The target was a thioesterase domain-containing protein from Leptospira, possibly a single domain of it.

Target sequence: MPEANTQEFAEYFQEQDRFSHKIGYKILSVSPGKSEYEISVDDTFFNPVKIVHGGALFSAMDSSAGAAMAAWIRSSGLKYKFMATASAEIKYRKSVTKGKIRIQSEITNQKRSIVKLHSQAFDEEKNLVAELFSTWVVKLEN

Starting nanobody, numbered sequentially along the chain: QVQLVESGGGLVQVGGSLRLSCVVSGSDFSLYNVGWYRQAPGKRREMVADISFSGRTKYAGSVKGRFTISRDNAKKTSYLQMNNVKPEDTGVYYCRLIGISEYWGQGTQVTVSS

This is the structural model for those sequences.
Amino acid sequence: MPEANTQEFAEYFQEQDRFSHKIGYKILSVSPGKSEYEISVDDTFFNPVKIVHGGALFSAMDSSAGAAMAAWIRSSGLKYKFMATASAEIKYRKSVTKGKIRIQSEITNQKRSIVKLHSQAFDEEKNLVAELFSTWVVKLEN
Amino acid sequence: QVQLVESGGGLVQVGGSLRLSCVVSGSDFSLYNVGWYRQAPGKRREMVADISFSGRTKYAGSVKGRFTISRDNAKKTSYLQMNNVKPEDTGVYYCRLIGISEYWGQGTQVTVSS
Repeated sequence: MPEANTQEFAEYFQEQDRFSHKIGYKILSVSPGKSEYEISVDDTFFNPVKIVHGGALFSAMDSSAGAAMAAWIRSSGLKYKFMATASAEIKYRKSVTKGKIRIQSEITNQKRSIVKLHSQAFDEEKNLVAELFSTWVVKLEN
Repeated sequence: QVQLVESGGGLVQVGGSLRLSCVVSGSDFSLYNVGWYRQAPGKRREMVADISFSGRTKYAGSVKGRFTISRDNAKKTSYLQMNNVKPEDTGVYYCRLIGISEYWGQGTQVTVSS
């Protein structure tokens, strides 16, 4: 099935997202309109006060939203020309100093060229540590 | 406007060799992995080989060791080298761009004769 190609897409997206190697987040799964990412925390993620850097969380959550949307585009048969984050609001709920952070993203609304996504990050105790509300612009081939 | 044009198909004898090409226009080729697929009469289209942007390859078990996929990003072209061909390799061969969007070529016929 085309979605045997959920794994095919995840491998493709992970390889093409060169930034993930610099930051250190990874894809656990991706499917149309949904994704899961993970950060395994070590001290290279820390800000100067020794908690996971907000920028690392933002980077992972933004990429996770993009993966969910890109998988949706792929599954719908649409031919995209351009996609990018237009705006994003992140809310930091709890600091993290160790363990794994699980990130989940989901498309919440889509109208014409505008796609809205909600991303949530959880610690190992399943506490919400951050959430991202993002708006993406998708331009399709005619 | 993205176009994939396969070429190099034709008649080839059992045990012979053939090289297929897929030339891509209208896109940034580096955004895509490339797959080669084939469809024999009365059968479903099946994966033969694929090659990622970075050159990693995968092969169907039935062609491993006999077929080689490659890509030349400067020429926006993927190649499928078919060696030691068998009657079961007969079919229409399609190239596929695999990315956020997906594109297929129109196919090129390969016929293996004894």

Every structure and effect described here came from a computational prediction, and none was measured.

## Step 1: Y32D/G99Y/E102R

Y32D/G99Y/E102R appeared, in the prediction, to impair binding greatly. In the starting design, Y32 in CDR1 had grazed the target's Y12 and Q16, while the backbones of G99 and E102 in CDR3 had hydrogen-bonded to the target's R74 and K79, respectively. The variant could not be placed reliably. Added bulk at 99 or a positive charge near those basic residues may have interfered.

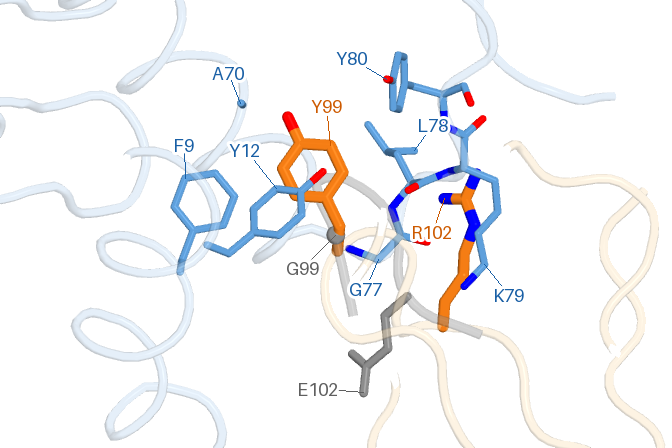
G99Y/E102R laid onto the earlier pose near the target's Y12, K79 and Y80, with old side chains gray, new ones orange and target residues blue. In every panel, a dashed line is a polar contact in that particular model; a bond that most other predictions lack is treated as absent in the text.

## Step 2: R96K/G99E/I100V

The predicted effect of R96K/G99E/I100V on binding, judged against the running best, was a large reduction. In CDR3, R96 had formed a salt bridge with the target's E8. I100 had nestled against the target's A70, I73, Y80 and M83, with a backbone hydrogen bond to R74. No dependable pose emerged, and the three mutations could not be disentangled.

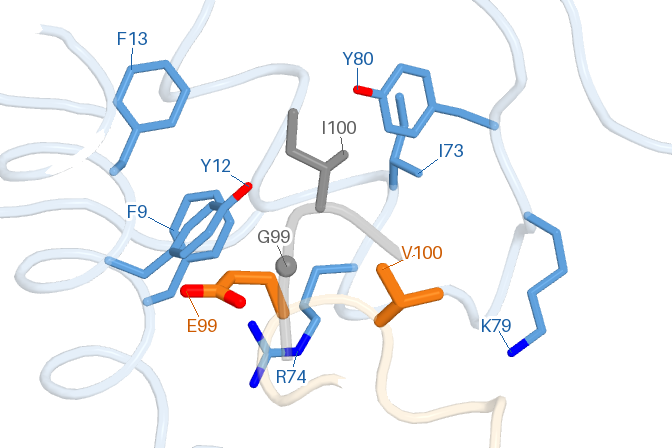
I100V and G99E laid onto the earlier pose near the target's F9, Y12, R74 and Y80.

## Step 3: F53N/I98H/Y103R

Adding F53N/I98H/Y103R was expected to make binding much weaker. F53 in CDR2 had rested on the target's Q16. In CDR3, I98 had lain against the target's E8, and Y103 had leaned on its K79 and hydrogen-bonded to its E141. All three replacements were more polar, perhaps at a cost in packing, but the complex was too uncertain to tell.

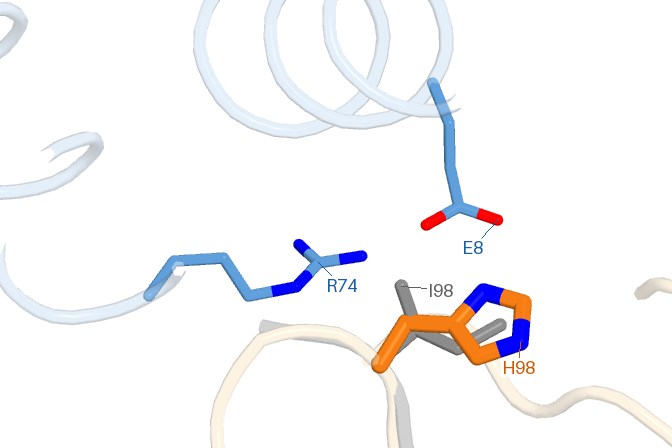
I98H laid onto the earlier pose beside the target's E8 and R74.

## Step 4: I100V

Judged against the running best, I100V conferred sharply diminished predicted binding. Valine is only one carbon smaller than isoleucine, yet the model no longer settled on a pose. The hydrophobic patch around the target's A70, Y80 and M83 apparently needed the longer reach. This mutation alone could have accounted for step 2.

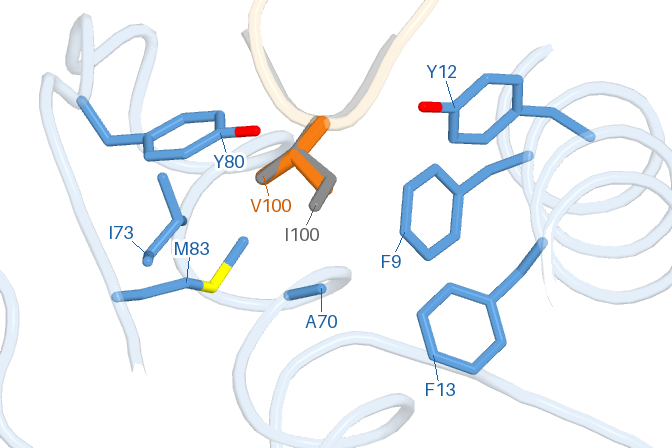
I100V among the target's A70, I73, Y80 and M83.

## Step 5: N33S/R96G/I100A

Predicted binding after N33S/R96G/I100A was far weaker, with no trustworthy pose. N33 in CDR1 had only brushed the target's Y12. Glycine at 96 could not form the salt bridge to the target's E8, and alanine shortened position 100 even more than valine had, so either could have been responsible.

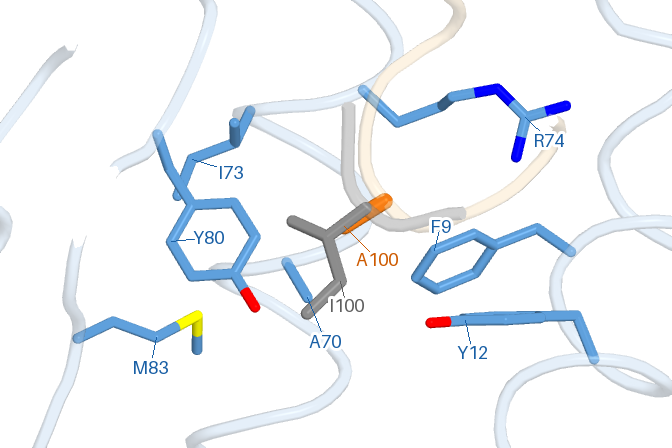
I100A laid onto the earlier pose near the target's A70, Y80 and M83.

## Step 6: F53A/I98F/S101N

By the model's reckoning, the F53A/I98F/S101N variant was a stronger binder than the running best. A53 kept little of the contact with the target's Q16, and F98 lay against the target's E8 as isoleucine had. In CDR3, S101 had hydrogen-bonded to the backbone of the target's L78 and Y80. N101 kept the Y80 bond and the contact with K79, and added packing against Y80. The binder's I100 traded the target's I73 for F13.

A closer CDR3 fit may have helped, though no single mutation could be credited. All three were carried forward.

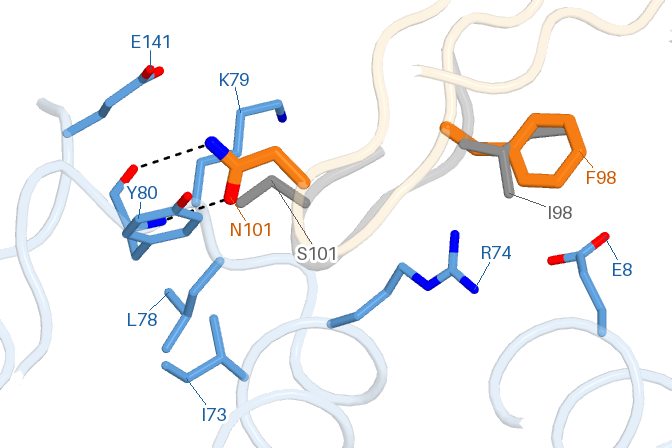
S101N and I98F beside the target's E8, L78, K79 and Y80.

## Step 7: R56K

R56K appeared to impair modelled binding. In the running best, R56 in CDR2 formed a salt bridge with the target's E15, which K56 scarcely reached. The binder's E102 also came close to the like-charged target residue E8. Charge alone was evidently not enough, and arginine's length and broad guanidinium group probably mattered.

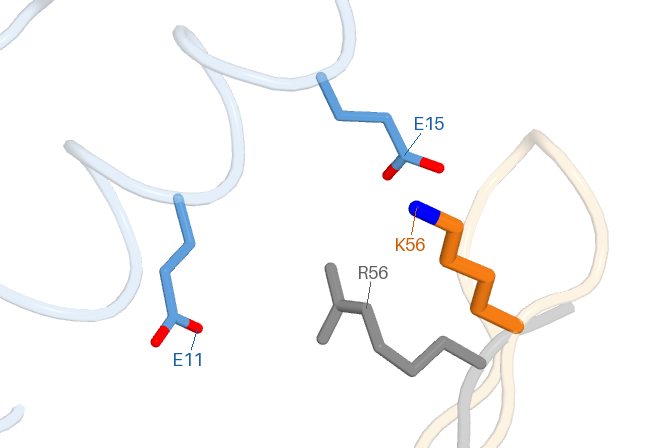
R56K near the target's E11 and E15.

## Step 8: R96N/G99L/I100L

The computed effect of R96N/G99L/I100L, judged against the running best, was a large reduction in binding, with no credible pose. Asparagine removed the charge that paired with the target's E8, and leucine added bulk at 99. I100 had fitted against the target's F13, A70 and Y80. Leucine has the same size but branches differently, and its own effect remained unknown.

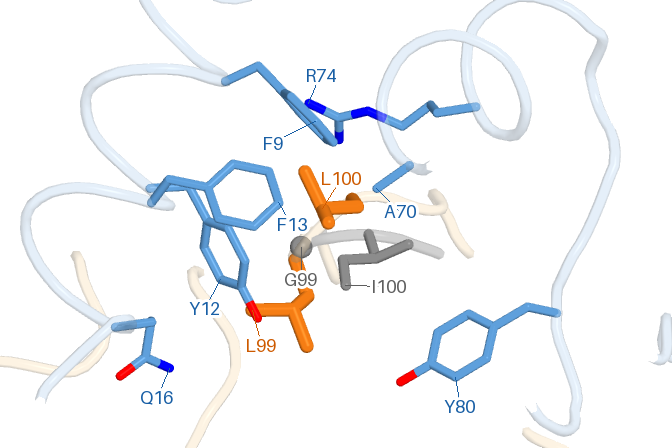
I100L and G99L laid onto the earlier pose near the target's Y12, F13, A70 and Y80.

## Step 9: K58M

Adding K58M was predicted to make binding much weaker. K58 in CDR2 had formed a salt bridge with the target's helical residue E11, and the variant could not be positioned reliably. Methionine is similar in length but uncharged, which suggested that the charge pair was important.

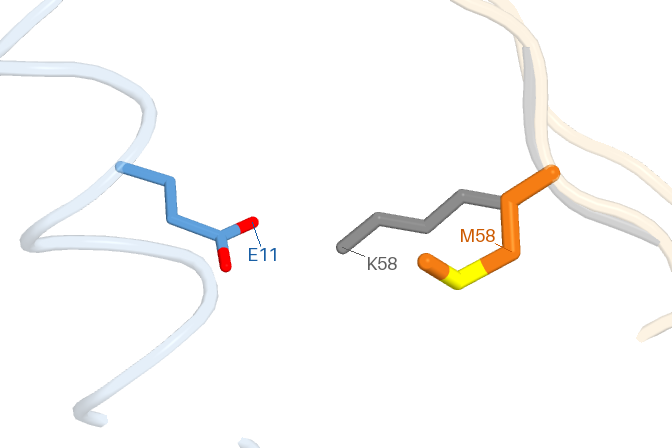
K58M laid onto the earlier pose opposite the target's E11.

## Step 10: Y32A

Judged against the running best, Y32A conferred diminished binding in the model. Neither side chain held a steady target contact, so direct contacts did not explain the result. Elsewhere, the binder's L31 lost its backbone hydrogen bond to the target's Y12, Y103 lost its bond to the target's E141, and I100 shifted from the target's F13 to F9. The tyrosine may have braced the binding loops.

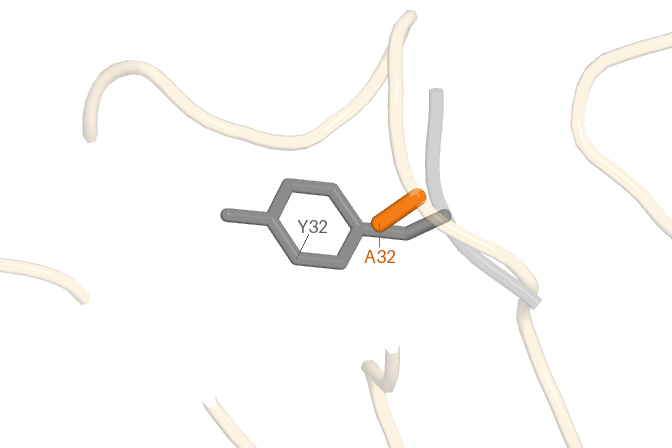
Y32A, with no target residue close enough to be drawn.

## Step 11: N33E/F98T/I100E

Predicted binding after N33E/F98T/I100E was far weaker, and the pose was unresolved. N33 had lightly touched the target's Y12 and E15, so glutamate there risked repulsion. Threonine offered less surface than F98 had laid against the target's E8. Glutamate at 100 would have put a charge into the hydrophobic patch, which is usually costly.

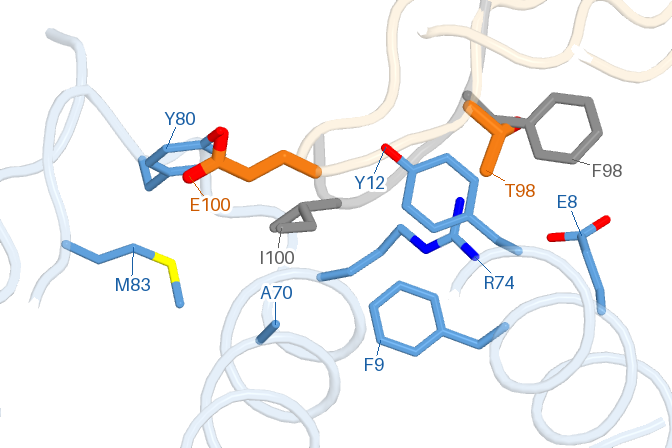
I100E and F98T laid onto the earlier pose near the target's E8, F9, A70 and Y80.

## Step 12: S54Y

By the model's reckoning, the S54Y variant was a stronger binder than the running best. S54 in CDR2 had hydrogen-bonded to the target's E15, whereas Y54 spread across E15, Q16 and R18. An aromatic ring can lie along the aliphatic stems of such polar residues, and this broader contact probably outweighed the lost bond.

The binder's F98 also gained the target's F9 and Y12, although I100 lost F13. A backbone hydrogen bond to the target's Q16 passed from the binder's L31 to S30. S54Y was carried forward.

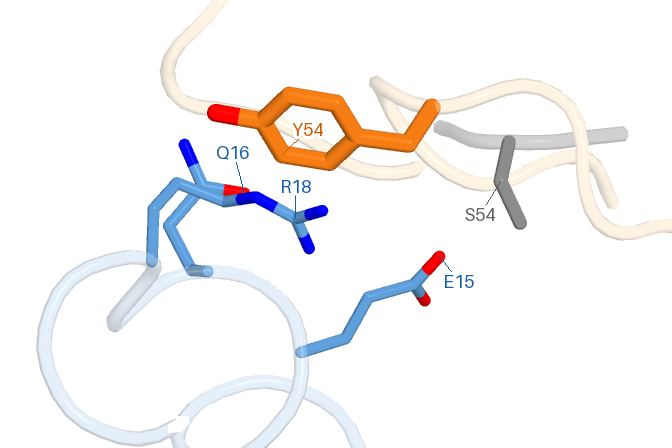
S54Y against the target's E15, Q16 and R18.

## Step 13: F98L

F98L appeared to have essentially no effect on predicted binding. F98 had touched the target's E8, F9, Y12 and R74, while L98 kept only E8, and the binder's I100 also lost the target's F9. Those extra contacts seemed dispensable, with a sizeable aliphatic side chain serving about as well. The running best kept F98.

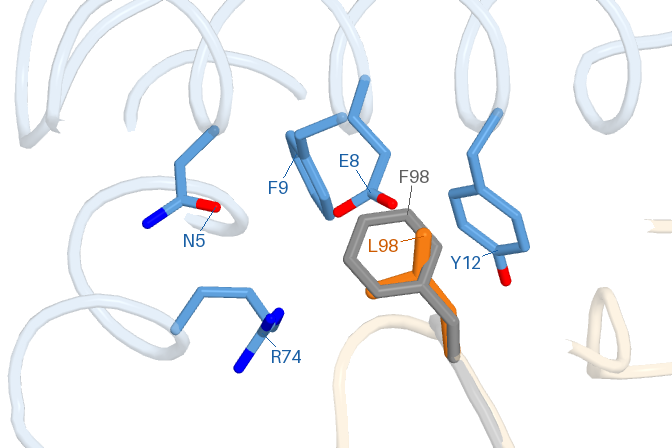
F98L near the target's E8, F9, Y12 and R74.

## Step 14: A53F/Y54R/F98G

The modelled effect of A53F/Y54R/F98G on binding, judged against the running best, was a large reduction. F53 gained packing against the target's Y12, E15 and Q16. However, R54 replaced tyrosine's broad contact with a positive charge near the target's R18, and G98 only skimmed Y12 and R74. The binder also lost the hydrogen bond from S52 to the target's E15 and the salt bridge from E102 to the target's R74. Repulsion and lost packing plausibly both contributed.

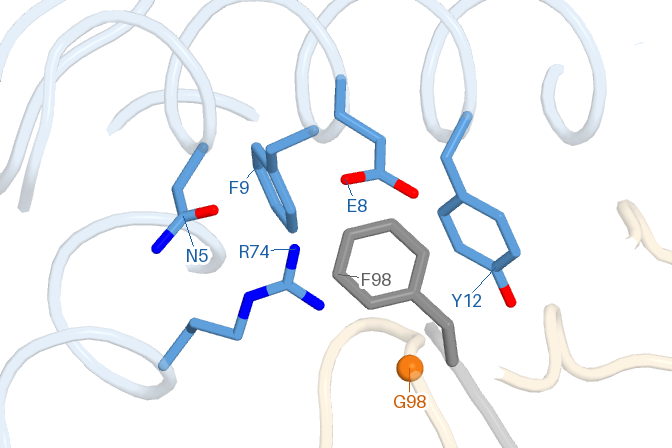
F98G near the target's E8, F9, Y12 and R74.

## Step 15: Y103W

Adding Y103W was expected to leave binding about the same. Both rings rested on K79 in a target loop, suggesting that either could cover the lysine's stem. The binder's F98 lost contact with the target's F9, Y12 and R74, again at little apparent cost. The running best kept Y103.

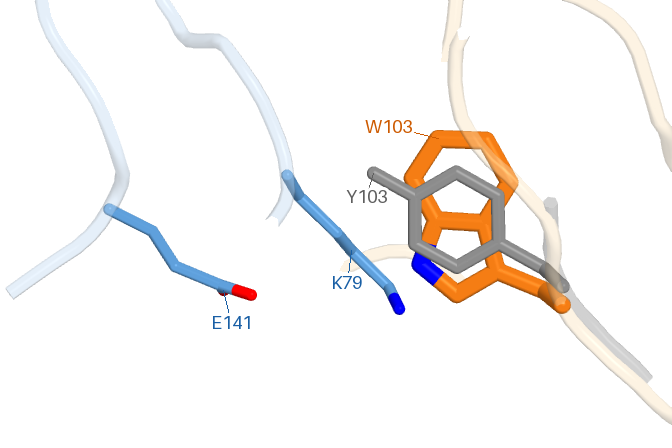
Y103W beside the target's K79 and E141.

## Step 16: L31V/R96L/G99I

Judged against the running best, L31V/R96L/G99I conferred greatly diminished predicted binding. The backbone hydrogen bond from position 31 in CDR1 moved from the target's Y12 to Q16, and L96 lost the salt bridge to E8. I99 pressed against the target's F9 and Y12, which glycine had hardly touched, but the binder's F98 lost E8 and F9. The binder's D50 hydrogen-bonded to the target's Y12 yet approached the like-charged E8. The new contacts seemingly could not make up for these disruptions.

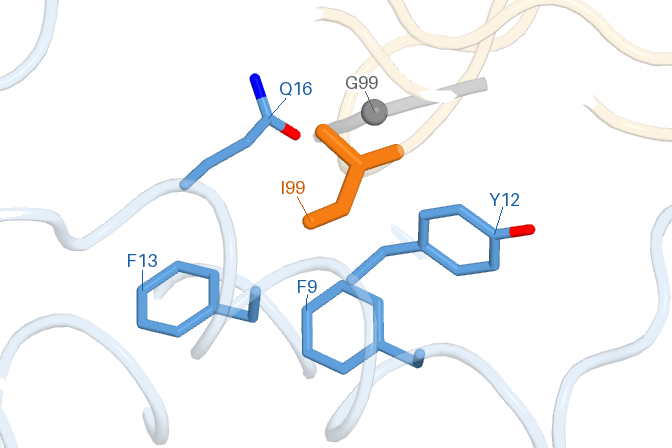
G99I near the target's F9, Y12, F13 and Q16.

## The design and its target

The best design overall came from step 12 and carried F53A/S54Y/I98F/S101N. It was predicted to bind far better than the starting nanobody, with a confidently modelled interface.

Final sequence: QVQLVESGGGLVQVGGSLRLSCVVSGSDFSLYNVGWYRQAPGKRREMVADISAYGRTKYAGSVKGRFTISRDNAKKTSYLQMNNVKPEDTGVYYCRLFGINEYWGQGTQVTVSS

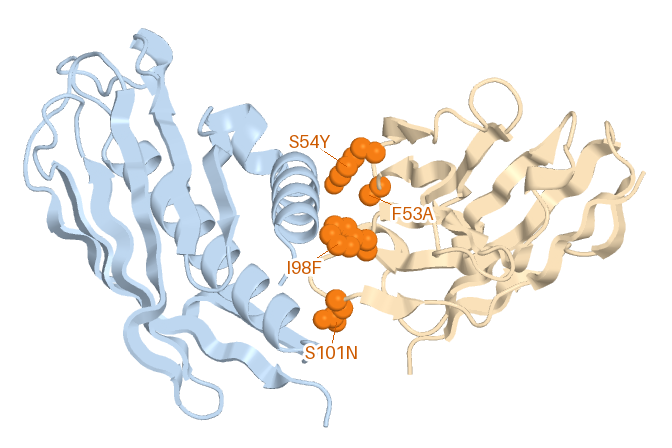
The whole final complex, with the target pale blue, the binder pale orange and side chains that differ from the start as orange spheres.

Along the target's helical face, the predictions favored positive binder residues opposite the glutamates: K58 for E11, R56 for E15 and, less directly tested, R96 for E8. They also favored tyrosine at binder position 54, lying across the target's E15, Q16 and R18. Hydrogen bonds from the binder's S30, L31 and S52 accompanied these contacts.

In CDR3, they favored isoleucine at 100, filling the patch formed by the target's F9, A70, Y80 and M83. Position 98 accepted phenylalanine or leucine, and position 103 tyrosine or tryptophan. The binder's N101 and E102 held the target's K79 and Y80 loop, with E102 also pairing with R74.

The predictions argued against shortening the binder's I100, neutralizing K58, swapping R56 for lysine or removing the ring of Y32. Replacing R96 or G99, or placing a positive charge near the target's R18, also fared poorly, though only in combination with other mutations.